Scientist: The target is a DUF1795 domain-containing protein from Actinomycetes.

Target sequence: MSESFVLQSGSGSRWVLYPPQDPYGDGYVLALPTELHGDGMTATAVVEIDGIFVNPQTVRLSEFFTRLAAGWRGWDGVRHWTSARGQLTIEATHDGFGRVSLAVTLRAAEIAPSFAPWSATLLFGVEADRELGPLALRLSQFLETEP

Starting minibinder: SPERTFFIEAQYLKNGKIVTKDLEIEARGEDEVAEKAEEMLREKGAPENVIKKFIERLRELVREELAQ

Here is the predicted structure of the unmutated complex.
């Protein structure tokens, strides 16, 4: 069993997820311990993920990456995913030449409406054809019950 | 009230992993959505404590959806 999920850039930056938790035992709010490591910067937050959605316009994190992988040939604009409270945001752009840039943003929990005291963003480059599918699979296997 | 379709995604933790259950419910109001969702989640094997909390929140979300 994997103790963490890690996406590492060529520069050594890392996006790390630890196993999801249900600290309240209620299934309503899940917790995903998350870290970003960059040159001179480490950001850590416990990302809240809602346990229920009605007619959602967004998909769960693993499905977002699965859909990115399915679109490896290219897409226009920015595909984005955000956690329920905006603490983790992924923005994916495709350069049209087989490279995807993932902007991973981690934000502190809000201490007032629309006010989070810090945020951090790191960029990760992946090859759309070769790397995106394995990345999506690895993330799904880490987070979710296997079929 | 007319019948509407509700697409519900429920997630809970089982053995350190996230389990996702997708529900498609046709219902005329909040009570019917809640009753059908509870039955479907139980049939799909969700734990009782999870179902209780899900239904509490589901009613709020359906109420908001119906108010649109």
């Amino acid at each position: 069993m994997s103790e963490s999920f890690v996406l590492q850039s060529g520069s050594g930056s890392r996006w790390v997820l630890y196993p999801p938790q249900d600290p309240y035992g209620d299934g309503y709010v899940l917790a995903l311990p998350t870290e970003l490591h960059g040159d001179g910067m480490t950001a850590t937050a416990v990302v809240e993920i809602d346990g229920i959605f009605v007619n959602p316009q967004t998909v769960r994190l693993s499905e977002f990456f699965t859909r990115l992988a399915a679109g490896w040939r290219g897409w226009d604009g920015v595909r984005h995913w955000t956690s329920a409270r905006g603490q983790l945001t992924i923005e994916a752009t495709h350069d049209g030449f087989g490279r995807v840039s993932l902007a991973v943003t981690l934000r502190a929990a809000e201490i007032a409406p629309s006010f989070a005291p810090w945020s951090a963003t790191l960029l990760f480059g992946v090859e759309a054809d070769r790397e995106l599918g394995p990345l999506a699979l690895r993330l799904s296997q880490f987070l979710e019950t296997e079929p | 009230s007319p019948e509407r379709t509700f697409f519900i995604e429920a997630q809970y933790l089982k053995n350190g992993k996230i389990v996702t259950k997708d529900l498609e419910i046709e219902a005329r109001g909040e009570d019917e959505v809640a009753e059908k969702a509870e039955e479907m989640l139980r049939e799909k094997g969700a734990p009782e404590n999870v179902i209780k909390k899900f239904i509490e929140r589901l009613r709020e979300l359906v109420r908001e959806e119906l108010a649109q």

All structures and outcomes here are computed predictions rather than measurements, and real binding may differ.

What does the binder edit E9→W do?

Colleague: It is predicted to be neutral, so the starting design remains the baseline. E9, on the binder's first strand, forms a backbone hydrogen bond with target F53, rests against that residue and makes a salt bridge with target R60. Tryptophan keeps the F53 contacts and exchanges the salt bridge for packing against target P56, V59 and R60, apparently an even trade.

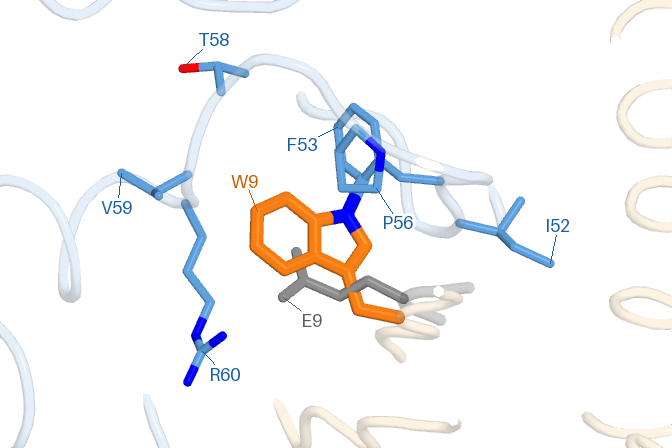
E9→W, with the old side chain in gray, the new one in orange and target residues, including F53, P56, V59 and R60, in blue. Dashes in these pictures mark polar contacts in a single prediction; the description keeps to bonds found in a majority of the models.

Scientist: What about Q11→N, further along that strand?

Colleague: It outperforms the baseline in silico and is carried forward. Both amides lie against target G51 and hydrogen-bond to it backbone to backbone. Asparagine is one methylene shorter and may fit more easily, but the unchanged contacts do not explain the gain.

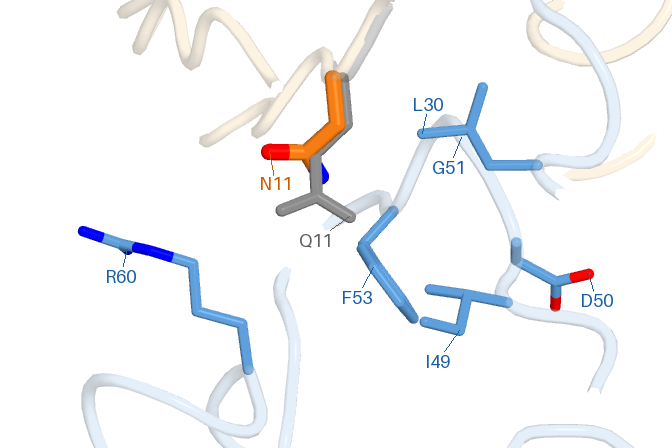
Q11→N, with target D50, G51 and F53.

Scientist: And if that asparagine becomes isoleucine, N11→I?

Colleague: The predicted effect is negative, so N11 stays. Isoleucine still touches target G51 and adds F53, but its backbone hydrogen bond moves from G51 to target I52. Elsewhere, binder T20 gains a hydrogen bond to target R60, while binder L61 loses contact with I52. The branched side chain may shift how the strands pair.

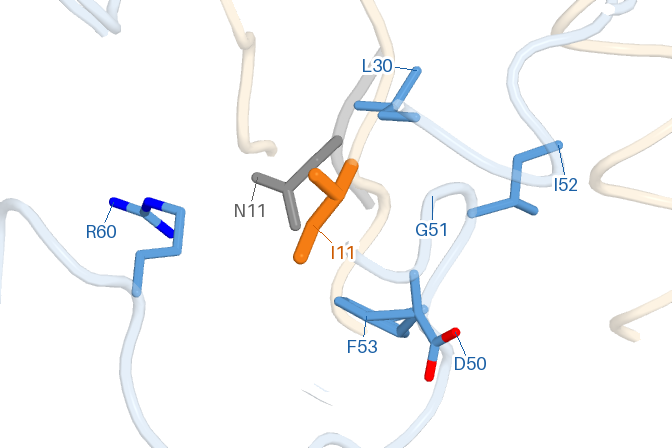
N11→I, with target G51, I52 and F53.

Scientist: How does E9→P fare?

Colleague: It is predicted to be strongly deleterious, and no reliable bound arrangement emerges. Proline lacks the amide hydrogen used in strand pairing and restricts the backbone, so it probably disrupts the pairing E9 has with target F53. Since tryptophan is tolerated, the backbone here seems to matter more than the charge.

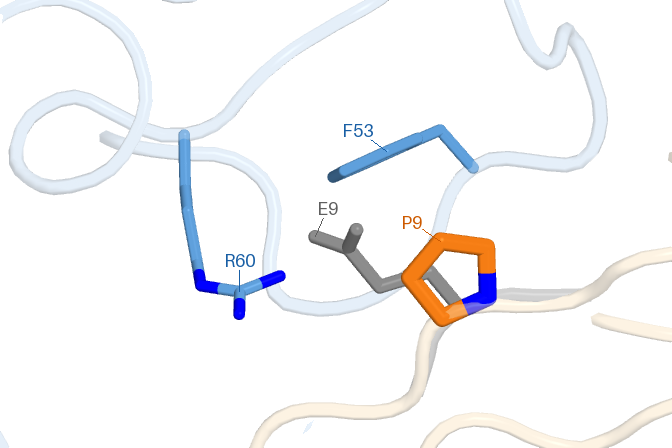
E9→P, with target F53 and R60.

Scientist: What happens with N11→H?

Colleague: That design underperforms the baseline in silico. Histidine preserves the contacts with target G51 and also reaches target F53 and R60, while binder E9 loses its salt bridge to R60. The ring may crowd a space that asparagine leaves open.

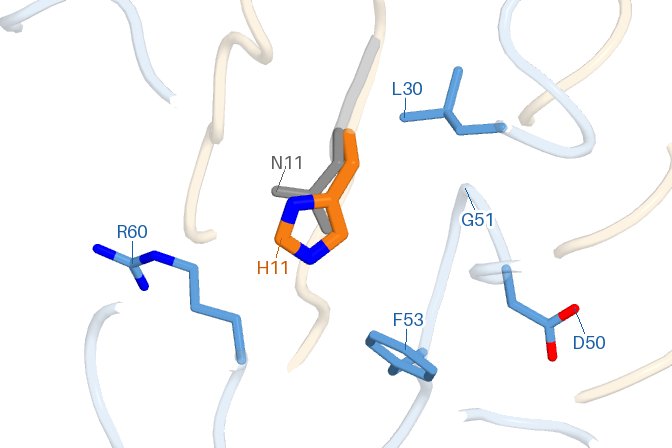
N11→H, with target G51, F53 and R60.

Scientist: The next round is F6→S, early in the first strand. What is the result?

Colleague: It gives a far poorer predicted binder. F6 only grazes target V54 and N55, yet with serine the binder cannot be placed on the target with confidence. Such light contact hardly accounts for that. The aromatic ring may instead support the binder's own fold, as a small polar side chain could not.

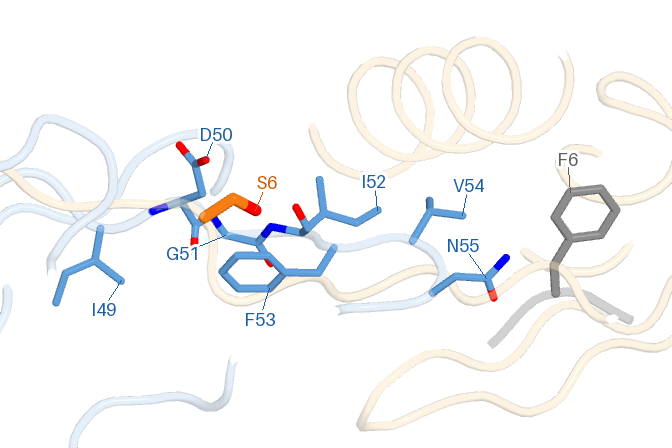
F6→S, laid onto the earlier design's pose, with target I52, F53, V54 and N55.

Scientist: What does F54→L do in the binder's second helix?

Colleague: It is predicted to boost binding, and it joins N11 in the baseline. The phenylalanine sits against target G27, G51 and I52. Leucine keeps G51 and I52 but gives up G27, and the salt bridge between binder E9 and target R60 also goes. These losses do not explain an improvement, though a smaller, more adaptable hydrophobic group may settle better beside I52.

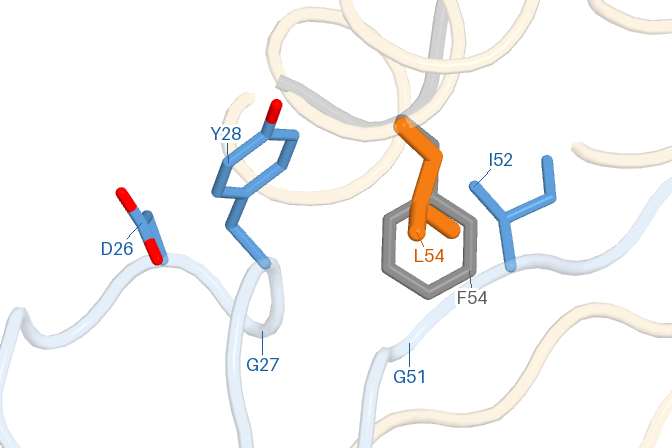
F54→L, with target G27, Y28, G51 and I52.

Scientist: And A46→V, in a binder loop?

Colleague: The predicted effect is positive, so the baseline now carries N11, L54 and V46. Neither alanine nor valine has a lasting contact with the target. Elsewhere, binder E9 regains its salt bridge with target R60, and binder R57 forms one with target D50. Binder K17 trades packing against target F142 and L143 for a hydrogen bond to the F142 backbone. Valine may act indirectly, by adjusting how the binder packs internally.

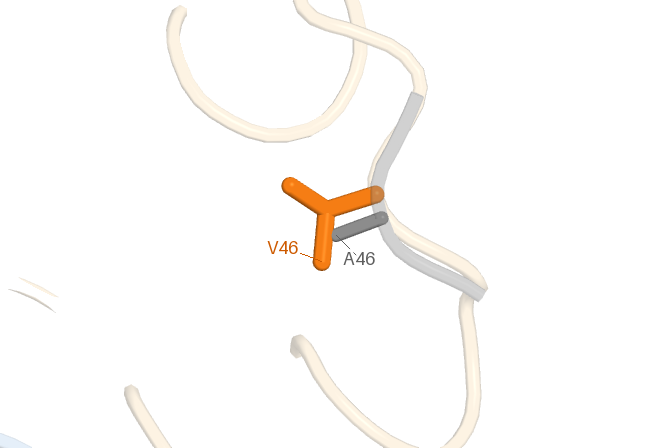
A46→V, with no target residue near enough to be drawn.

Scientist: On the binder's second strand, how does I18→H do?

Colleague: It underperforms by a wide margin in silico. I18 nestles against target P20, L143 and E144, and its backbone pairs with those of target L143 and T145. Histidine touches target L30 and L143 and still hydrogen-bonds to the L143 backbone, but the backbone pairing is lost. Neighboring binder K17 also loses its hydrogen bonds to target Q141 and F142. A polar ring seems ill suited to this largely hydrophobic patch.

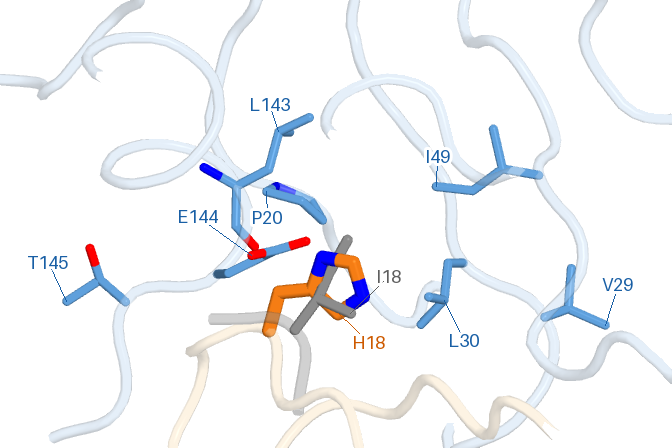
I18→H, with target P20, L30, L143 and T145.

Scientist: What about I18→K at the same spot?

Colleague: It is predicted to diminish binding sharply. Lysine contacts target P20 and L30, keeps the backbone bond to T145 and gains a salt bridge with target E144. However, the backbone bond to target L143 disappears, as does binder K17's hydrogen bond to target F142. The new charge pair apparently cannot make up for isoleucine's fit.

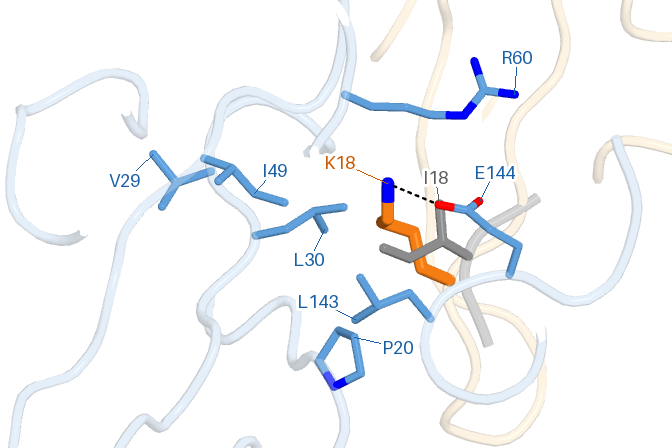
I18→K, with target P20, L30, L143 and E144.

Scientist: Back on the first strand, what comes of N11→R?

Colleague: The result is a poorer predicted binder than the baseline. Arginine retains the contacts with target G51 and leans on target F53, while binder E9 stops packing there. Binder R57 loses its salt bridge with target D50, and binder V62 its contact with target V54. Isoleucine, histidine and arginine all reach F53, which suggests that filling this space disturbs the surrounding interface.

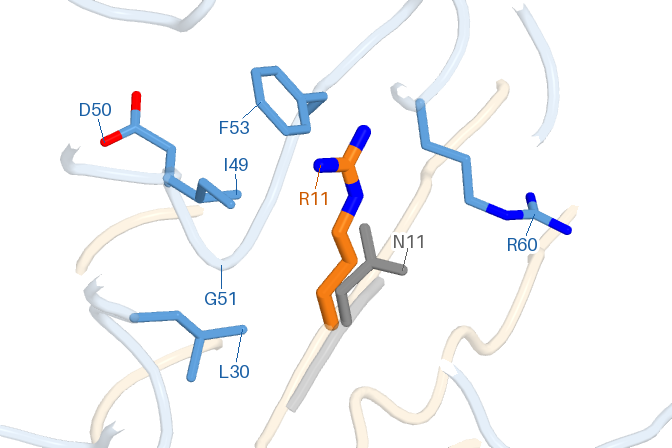
N11→R, with target D50, G51 and F53.

Scientist: How does E65→M turn out, near the end of the second helix?

Colleague: It is predicted to be deleterious, so E65 stays. Glutamate hydrogen-bonds to target N55, whereas methionine rests on target V54, and the bridge from binder R57 to target D50 is lost too. A polar partner for N55 seems worth more here than added hydrophobic contact.

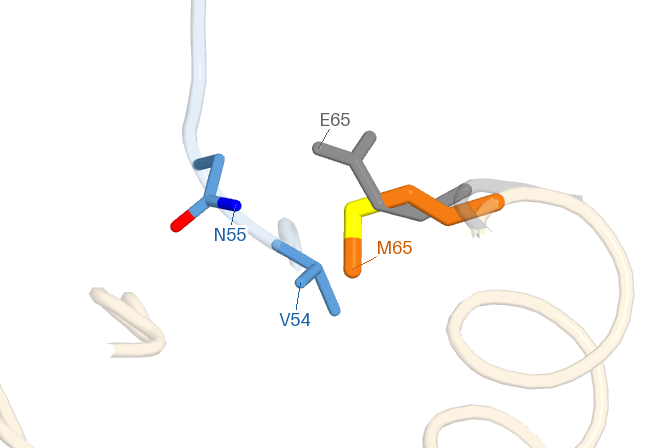
E65→M, with target V54 and N55.

Scientist: What is the effect of K17→N, on the second strand?

Colleague: The predicted effect is strongly negative. K17 hydrogen-bonds to the backbone of target Q141 and F142 while lying along target E144 and T145. Asparagine keeps the packing but loses the hydrogen bonds. Lysine's long, positively charged side chain probably suits the exposed carbonyls at the end of that target helix, and asparagine is short and neutral.

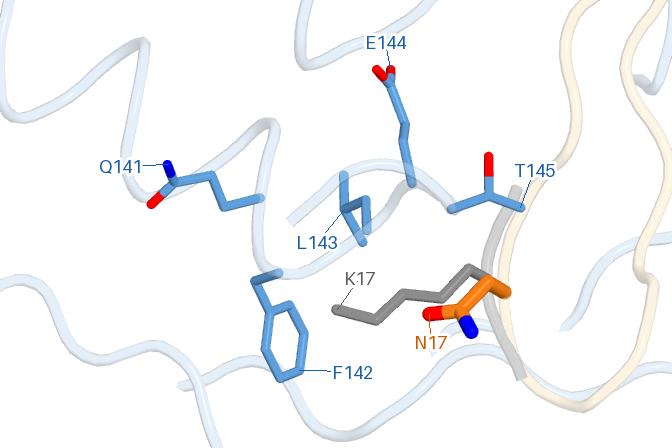
K17→N, with target Q141, F142, E144 and T145.

Scientist: And a larger residue there, K17→W?

Colleague: It also underperforms heavily in silico. Tryptophan lies along target E144 and T145 but makes none of lysine's hydrogen bonds, and binder R57 loses its bridge to target D50. Both replacements keep the packing and lack the amino group, pointing to that group as the important feature.

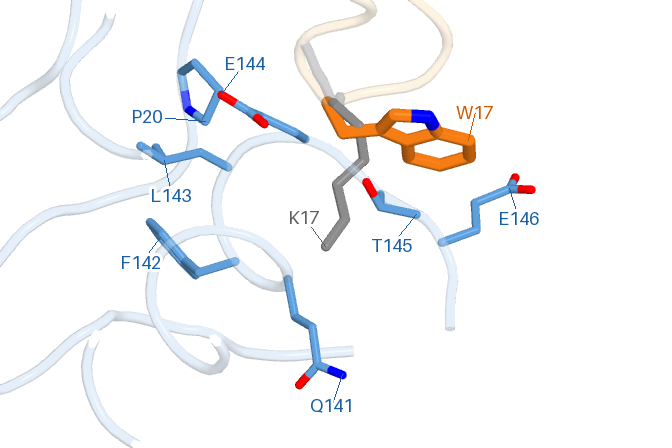
K17→W, with target Q141, F142, E144 and T145.

Scientist: What does the round with I18→M show?

Colleague: The edit is predicted to diminish binding, though less severely than histidine or lysine. Methionine preserves the backbone pairing with target L143 and T145, which may limit the damage, but its packing shifts from target P20 to L30. Isoleucine's compact, branched shape appears to matter along with its hydrophobicity.

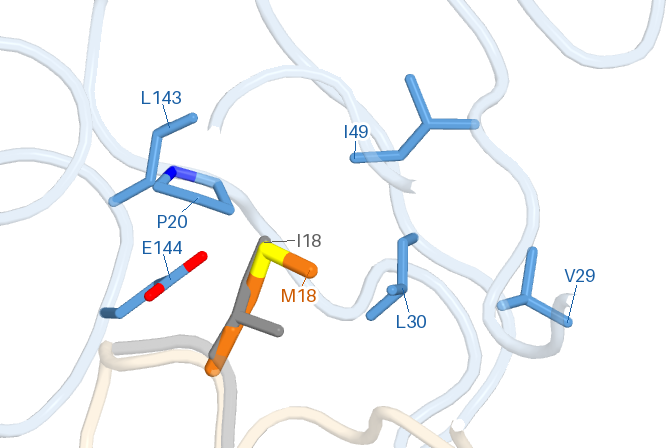
I18→M, with target P20, L30, L143 and E144.

Scientist: And I8→T, on the first strand?

Colleague: It makes a much poorer predicted binder, and the baseline stands. Both residues touch target I52, and the variant even adds contacts from binder F6 to target V54 and from binder L61 to target F53. The contacts therefore leave the drop unexplained. Threonine may cover I52 less well and put a hydroxyl in nonpolar surroundings.

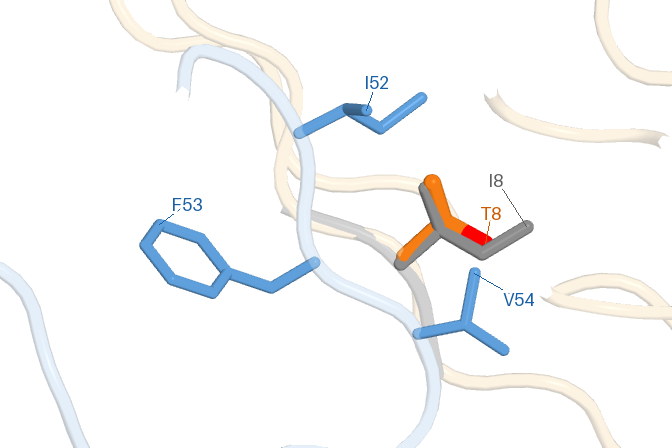
I8→T, with target I52, F53 and V54.

Scientist: Which design comes out best overall?

Colleague: The one carrying Q11→N, F54→L and A46→V, which far outperforms the starting design in silico.

Final sequence: SPERTFFIEANYLKNGKIVTKDLEIEARGEDEVAEKAEEMLREKGVPENVIKKLIERLRELVREELAQ

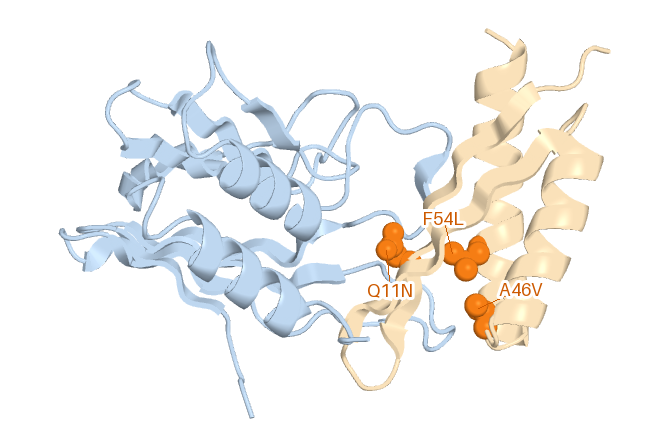
The final complex, with the target in pale blue, the binder in pale orange and the side chains that differ from the start as orange spheres.

Scientist: So what does this target want from a binder?

Colleague: The predictions favor backbone pairing along both binder strands: F7, E9 and N11 with target N55, F53 and G51, and I18 with target L143 and T145. Binder position 9 accepts glutamate or tryptophan, but not proline. Position 11 does best with asparagine, a short polar side chain that stays off target F53. Position 18 prefers isoleucine to methionine, and much prefers it to histidine or lysine. Position 17 favors lysine, which reaches the backbone of target Q141 and F142.

They also favor a hydrophobic cluster around target I52, built from binder I8, A10, L54, L58 and L61, with leucine preferred to phenylalanine at 54. Polar contacts border it, from binder R57 to target D50 and from binder E65 to target N55. Binder F6 and V46 are favored despite little or no direct contact.

The predictions argue against small polar residues at binder positions 6 and 8, extra bulk at 11, and giving up the hydrogen bonds at 17, 18 or 65, even in exchange for new packing or a salt bridge.